A binder for this site has to satisfy two kinds of chemistry at once. The surface, on a nucleotidyltransferase domain-containing protein from Paenibacillus, mixes nonpolar side chains, which benefit from burial, with charged ones, which are costly to strip of water.

The target sequence is: MSIEESIIRQLSSHTYFNCEKLFIRGSYAFNLQNQYSDFDILVVSDDFIDLDIVTRKRILLKSLGENVEIKVDAICLSQKEYSYIFKISTDDSLNELKEVSL

The starting binder is a nanobody (VHH): QVQLVESGGGSVQAGGSLRLSCAASGSTSRIRITGWYRQAPGKQRELVAAILRRGLITYADFVKGRFTISRDNAKNTVYLQMNSLKPEDTAVYYCKALARSPYDPTEYYRYWGQGTQVTVSS

The predicted pose of the binder on its target:
């Protein structure tokens, strides 16, 4: 099972939080990864409203479990935060996201 | 209107216990009590414990197993059991709730309780 498939399976269960959107970023989004690449993701959930960055990441990592063997680097946003970033972002930053069907 | 009513605060000696309660009153069908925050004098309000929509519980690192958050859905009440209290736990404790706006599905109304003082003497 690929790292992408494993993450999709774990987040699609909604066991720990409602993962509303998932994007892959960085080298994995464009098949440029090597054995040292972090797995970069962007996760959207309204469960993150008014939680700080550390708490959001703790929730996400708990949802991914301790079986994830590579380093996952995550940006965790509420839906409103995601919409704001999307509104102000340049085309270049948006073109670097690969949305994953959940 | 929705109101959050906190109770159970007070003064206790270090090592003691308190149980805080937060009850939602009013039209509560869309409101979710999300957890507890605290604010000590001269400090910013900080998360203590949260319950997510699916029931996952998360605690701030400083809790270190001493506090337990729980929910009684029948009473629409959330509790914070605080054990092994330390002087640094002295603060005003607030419960918080969210309600999805009926006018904009991307918006939430935020509700805070009035706060309950917890004082832990050495």
């Amino acid at each position: 099972m690929s790292i992408e498939e494993s993450i999709i399976r774990q987040l699609s269960s909604h066991t720990y939080f409602n993962c509303e959107k998932l994007f892959i970023r960085g080298s994995y989004a464009f098949n440029l990864q090597n054995q040292y690449s972090d797995f970069d993701i962007l996760v959207v959930s309204d469960d993150f409203i008014d939680l700080d960055i550390v708490t959001r990441k703790r929730i996400l990592l708990k949802s991914l479990g301790e079986n994830v063997e590579i380093k996952v680097d995550a940006i965790c946003l509420s839906q409103k935060e995601y919409s704001y970033i999307f509104k102000i972002s340049t085309d270049d930053s948006l073109n670097e996201l690969k949305e994953v069907s959940l | 209107q929705v109101q959050l009513v906190e109770s159970g605060g007070g003064s206790v000696q270090a090592g003691g216990s308190l149980r805080l309660s937060c009850a939602a009153s009013g039209s509560t069908s869309r409101i979710r009590i999300t957890g507890w925050y605290r604010q000590a004098p001269g400090k910013q309000r900080e998360l203590v414990a949260a319950i997510l929509r699916r029931g996952l519980i998360t605690y701030a690192d400083f809790v270190k197993g001493r506090f337990t958050i729980s929910r009684d859905n029948a009473k629409n009440t959330v509790y914070l059991q605080m054990n092994s209290l330390k002087p640094e736990d002295t603060a005003v404790y607030y419960c918080k709730a969210l309600a999805r706006s009926p006018y904009d599905p991307t918006e939430y109304y935020r509700y805070w309780g009035q706060g309950t003082q917890v004082t832990v003497s050495s």

Residues are numbered sequentially along each chain, without an antibody numbering scheme. All structures and binding outcomes here are predictions from modeled complexes, and none is measured.

At the start, the binder's CDR2 loop lies against target Y16, F17 and I59, while CDR3 meets target D46, I49, D50 and K80. Each candidate is made from, and compared with, the best design so far, called the current lead.

With R to N at position 30 and I to E at position 57 in place, the binder is predicted to outbind the starting design. Position 30, in CDR1, makes no lasting target contact either way. In CDR2, a glancing contact with target K62 becomes a hydrogen bond from the backbone of E57. Elsewhere, binder I33, R54 and Y59 gain contacts, while Y37, L47 and R53 lose some. Neither edit can be credited alone, and both enter the current lead.

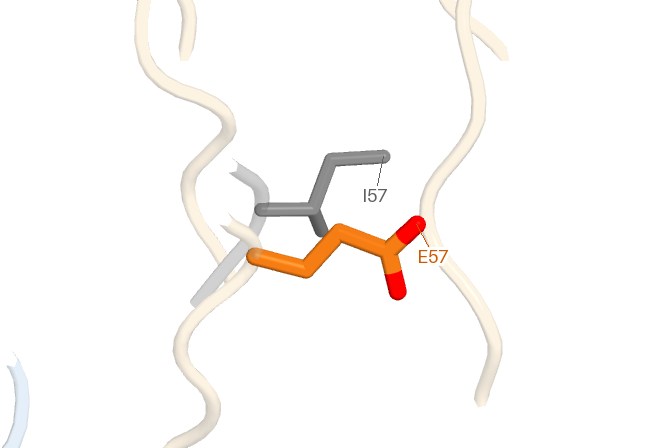
I to E at position 57, with the old side chain gray and the new one orange; target residues, blue in close-ups, are too distant to appear here. Dashes in these pictures mark polar contacts in a single prediction; a bond that most other predictions lack is treated as absent in the text.

The next candidate pairs L to D at position 56 with E to I at position 57, and is modeled as a far looser binder than the current lead. Binder L56 rests against target Y16, I59 and K62, where an aspartate would plausibly pay to bury its charge. The other edit undoes the glutamate just introduced. No reliable complex emerges, and both edits are dropped.

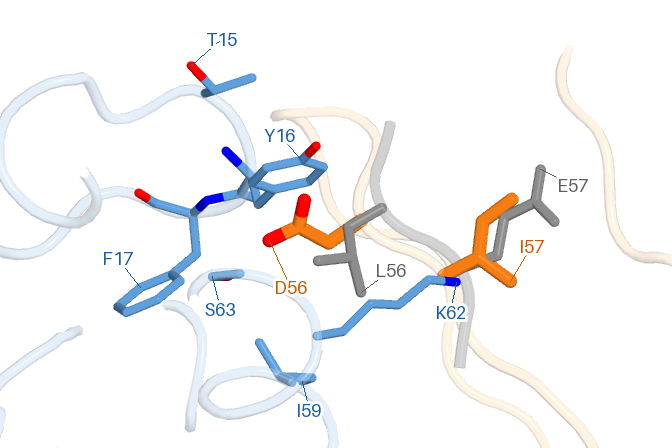
L to D at position 56 and E to I at position 57, with target Y16, I59 and K62.

Under Y to R at position 59 and L to R at position 98, predicted binding is severely impaired. In the current lead, the backbone of Y59 hydrogen-bonds to target R58, and L98 leans on target I49. The candidate cannot be placed with confidence, but positive charge could be unwelcome beside either partner. The current lead stands.

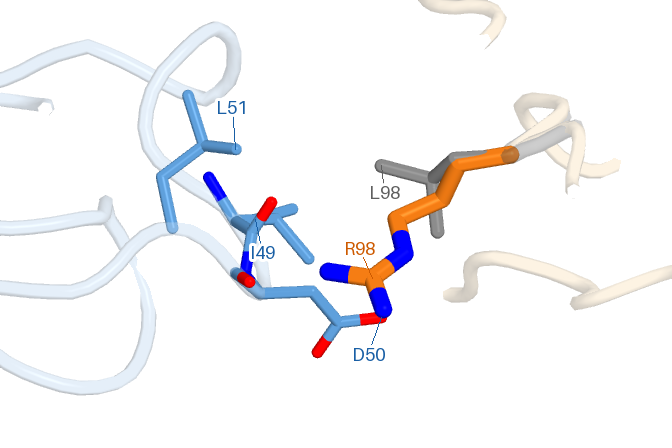
L to R at position 98, with target I49, D50 and L51.

Changing R to Y at position 32 and R to H at position 54 seems to diminish computed affinity sharply. Binder R32 forms a salt bridge with target D47, which tyrosine cannot reproduce. Binder R54 lies along target H14, Y16 and F17 and hydrogen-bonds to the H14 backbone. The new contacts are uncertain, either edit could be responsible, and neither is kept.

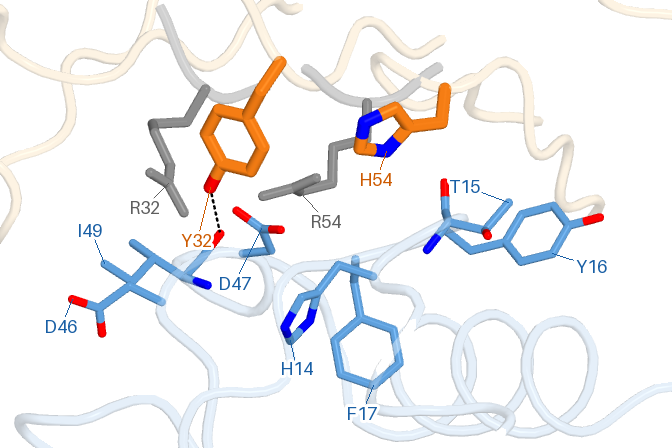
R to Y at position 32 and R to H at position 54, with target H14, Y16, F17 and D47.

Incorporating L to S at position 98 is expected to reduce affinity greatly. This lone edit leaves no dependable binding arrangement. Serine is small and polar, so it probably cannot supply the nonpolar cover that leucine gives target I49. Leucine stays.

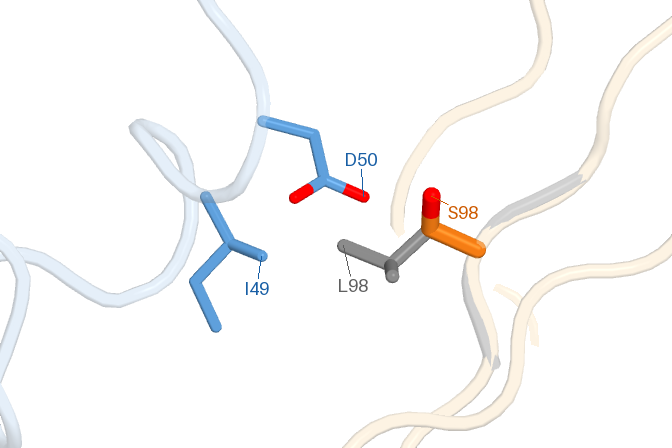
L to S at position 98, with target I49 and D50.

In the candidate with K to N at position 96 and T to D at position 106, the modeled interaction is greatly weakened. Neutral asparagine cannot maintain the salt bridge from binder K96 to target D50, whereas binder T106 only grazes target K80. The lost charge pair is a plausible cause, but paired edits and an unsettled structure leave that open. Both are discarded.

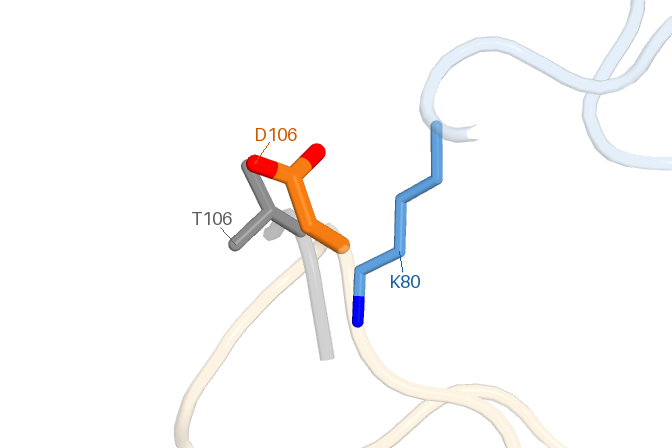
T to D at position 106, with target K80.

With L to M at position 52 in place, the binder is predicted to underperform the current lead by a wide margin. Binder L52 nestles against target F17 and I59. Methionine is also nonpolar, yet gives no convincing complex, suggesting that leucine's shorter, branched shape matters. L52 is retained.

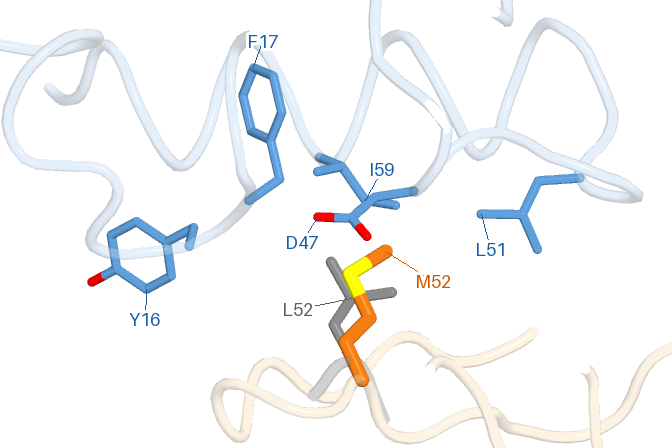
L to M at position 52, with target F17, D47 and I59.

Under evaluation next are T to V at position 58 and K to F at position 96, which give a far looser predicted binder. Binder T58 sits against target T55 and I59, and valine keeps its approximate shape but lacks its hydroxyl. Phenylalanine removes the charge that pairs with target D50. The candidate has no trustworthy placement and is dropped. Suspicion again falls on losing K96, though that edit is not isolated.

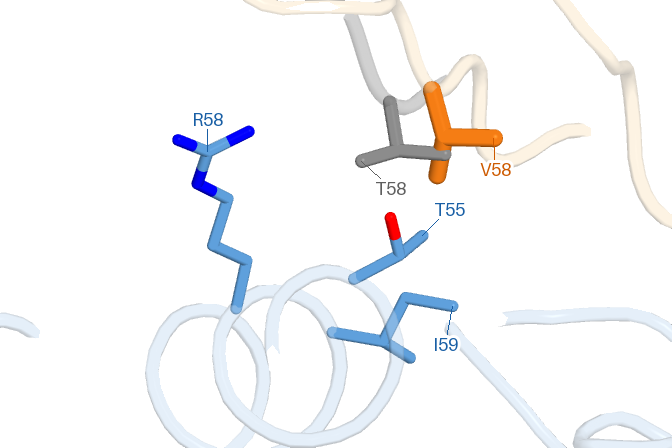
T to V at position 58, with target T55, R58 and I59.

Under T to S at position 106, predicted binding is essentially preserved. Both side chains merely brush target K80, so threonine's extra methyl group seems to contribute little at this edge of the interface. With no clear gain, the current lead keeps threonine.

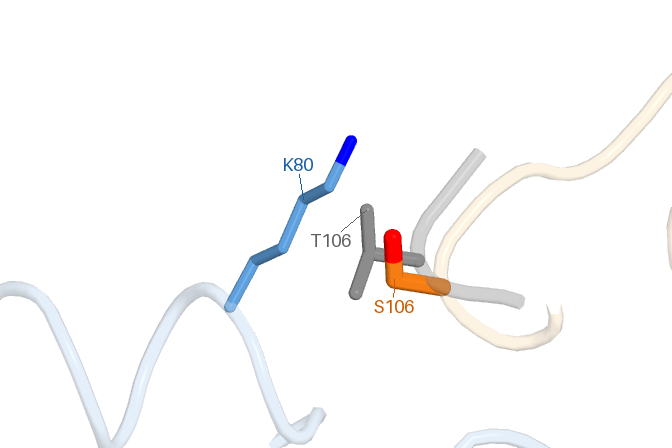
T to S at position 106, with target K80.

Changing L to R at position 56 and T to V at position 106 seems to diminish modeled affinity drastically. Arginine brings a long, charged side chain to where leucine meets target Y16, I59 and K62, so crowding or repulsion from that lysine is conceivable. Valine removes a hydroxyl near target K80. No reliable structure distinguishes these effects, and neither edit survives.

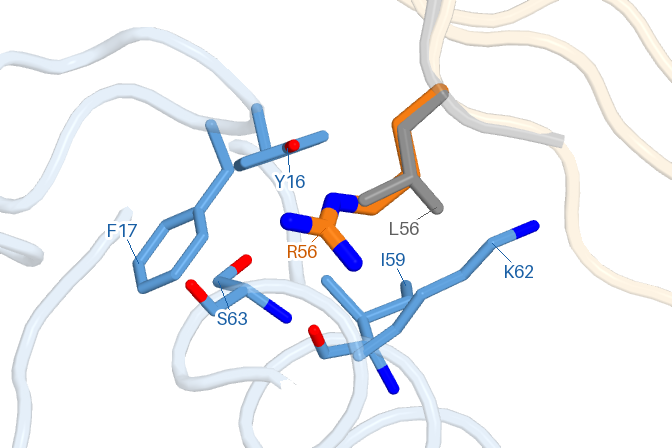
L to R at position 56, with target Y16, I59 and K62.

Incorporating L to V at position 52 and L to P at position 56 is expected to reduce affinity steeply. Both leucines touch target I59. Valine has less reach, while proline restricts the backbone and removes its amide hydrogen. Either could unseat CDR2, although the new geometry is unresolved. The current lead is unchanged.

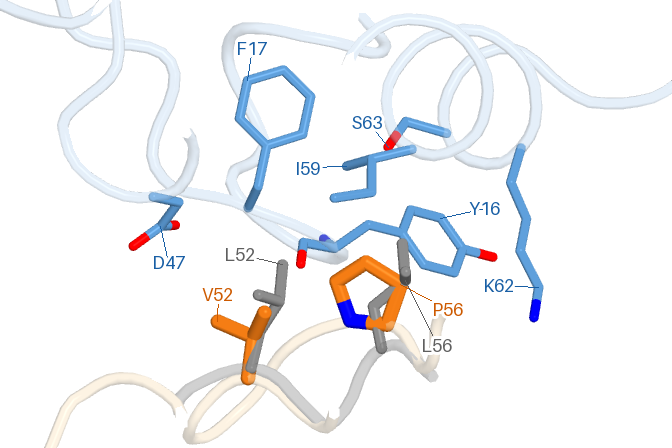
L to V at position 52 and L to P at position 56, with target Y16, F17 and I59.

In the candidate with L to I at position 56 and Y to L at position 108, the computed interaction is much weaker. Binder Y108 lies against target D46 and I49 and hydrogen-bonds to D46, and leucine offers neither its ring nor its hydroxyl. Isoleucine branches closer to the backbone, which might strain CDR2. No clear complex separates these explanations, and both edits are set aside.

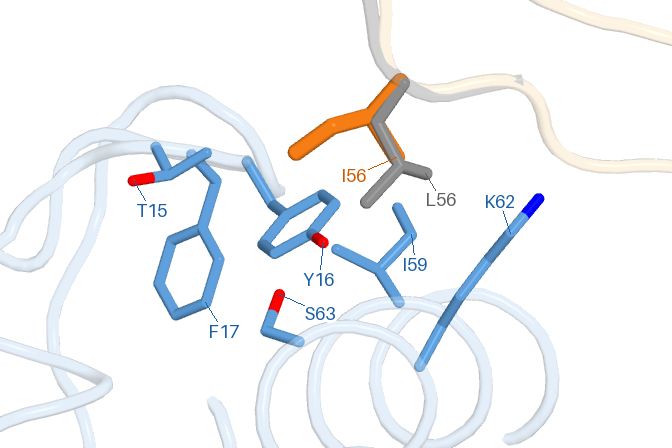
L to I at position 56, with target Y16, I59 and K62.

With R to K at position 54 in place, the binder is predicted to outbind the current lead. Lysine keeps arginine's hydrogen bond to the target H14 backbone and its packing against H14, Y16 and F17. Elsewhere, binder R110 loses its packing against target D50. These contacts do not explain the gain, but K54 is carried forward.

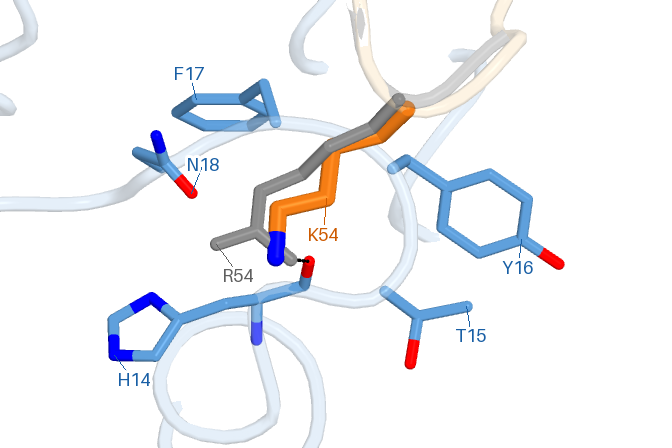
R to K at position 54, with target H14, Y16 and F17.

The next edit is L to Y at position 98, and the result is modeled as a far looser binder. Leucine's contact with target I49 gives way to an uncertain arrangement. Since smaller serine and larger tyrosine both fare badly, this spot seems to suit a medium-sized aliphatic side chain. L98 remains.

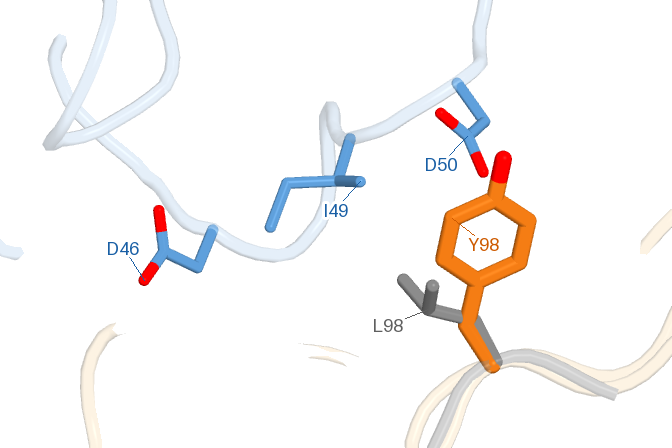
L to Y at position 98, with target D46, I49 and D50.

Under L to G at position 56, predicted binding is roughly preserved. Leucine's packing against target Y16, I59, K62 and S63 disappears, but the backbones of binder G56 and target Y16 now share a hydrogen bond. The binder E57 backbone switches from target K62 to Y16, and binder K54 loses its bond to target H14. A closer backbone approach apparently offsets the losses, so leucine is dispensable here. The edit is not adopted on this tie.

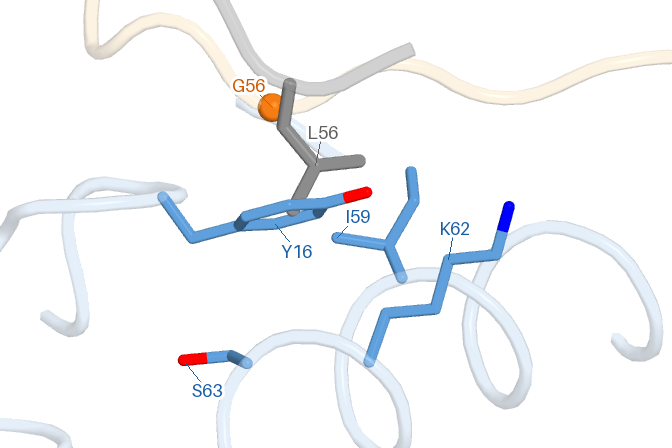
L to G at position 56, with target Y16, I59, K62 and S63.

Changing L to R at position 52 and Y to E at position 108 seems to diminish predicted affinity severely. Both edits put charge where the binder covers nonpolar surface: target F17 and I59 for L52, and target I49 for Y108. Glutamate might also repel target D46. With no credible complex these remain inferences, and the current lead holds.

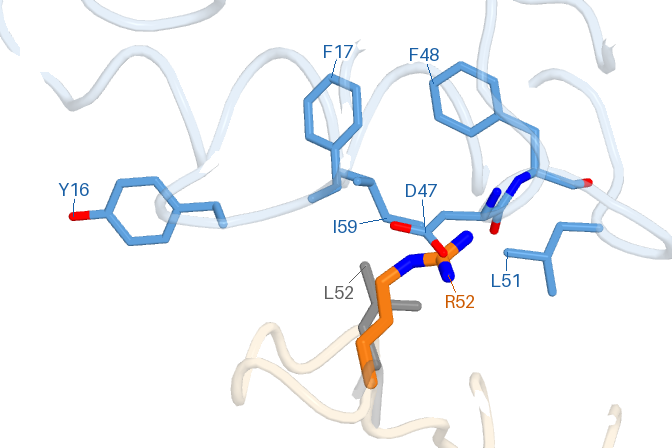
L to R at position 52, with target F17, D47 and I59.

Incorporating I to L at position 33 and K to Q at position 54 is expected to boost affinity. Binder residue 33 moves from target D47 to target L51, a more natural partner for a hydrocarbon. Glutamine keeps the hydrogen bond to the target H14 backbone and lies along target T15, Y16 and F17, suggesting that position 54 needs no positive charge. The edits enter the current lead together, their separate contributions unknown.

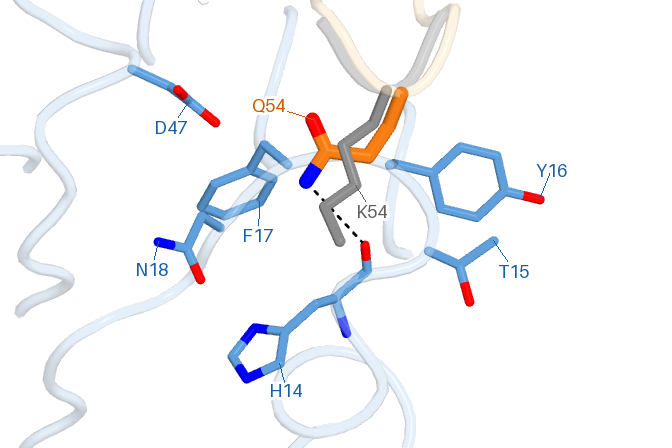
K to Q at position 54, with target H14, T15, Y16 and F17.

In the candidate with L to R at position 33 and L to G at position 56, the modeled interaction is strengthened. Binder R33 still touches target L51 and adds hydrogen bonds to the backbone of target D47 and I49, as suits a hydrocarbon stem with a polar tip. Binder G56 again trades packing for a backbone bond to target Y16. Among other shifts, binder R32 gains a salt bridge to target E20, while Q54 and E57 lose their bonds to target H14 and K62. Glycine alone makes little difference in an earlier background, which points to arginine, though the two may cooperate. Both are kept.

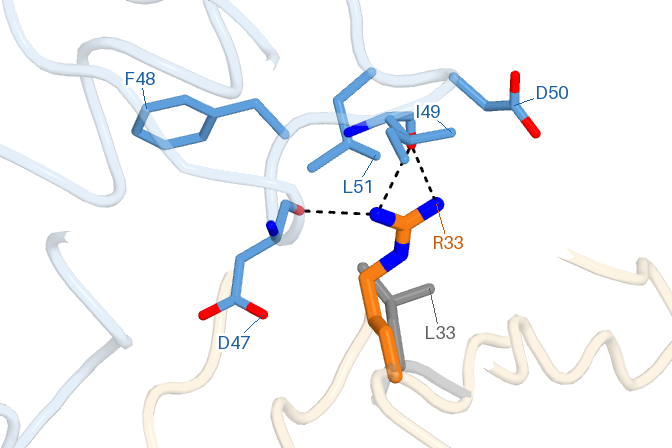
L to R at position 33, with target D47, I49 and L51.

This candidate is the best overall: QVQLVESGGGSVQAGGSLRLSCAASGSTSNIRRTGWYRQAPGKQRELVAAILRQGGETYADFVKGRFTISRDNAKNTVYLQMNSLKPEDTAVYYCKALARSPYDPTEYYRYWGQGTQVTVSS

It carries R to N at position 30, I to R at position 33, R to Q at position 54, L to G at position 56 and I to E at position 57. It is predicted to bind far better than the start, with moderate confidence in the modeled interface.

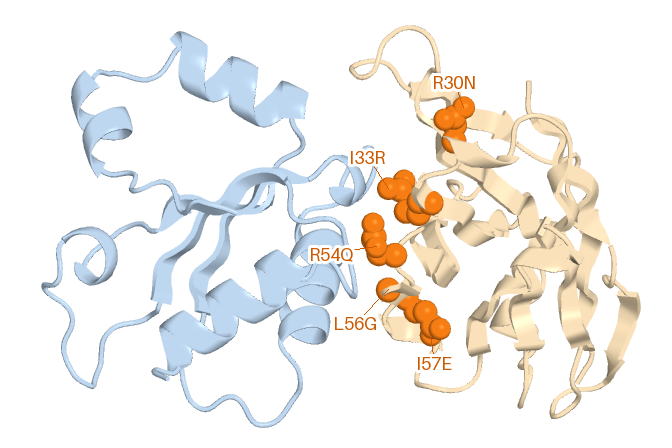
The whole final complex, with the target pale blue, the binder pale orange and side chains that differ from the start as orange spheres.

For this target, the predictions favor closely fitted nonpolar contacts supported by charge pairs and backbone hydrogen bonds. Leucine is preferred at binder position 52, against target F17 and I59, and at position 98, against target I49, where single edits give the clearest evidence. Paired edits more tentatively support keeping binder R32 for target E20 and D47, K96 for target D50, and Y108 for target D46 and I49. Binder D61, E107 and R110 supply further salt bridges that no edit tests.

The favored design also reaches the target backbone through arginine at position 33 and glycine at 56, and lays a flexible, polar glutamine at 54 along target Y16 and F17. The predictions argue against reshaping either key leucine and, less directly, against removing the charges that face target D47 and D50 or introducing charge at positions 52, 56 and 98.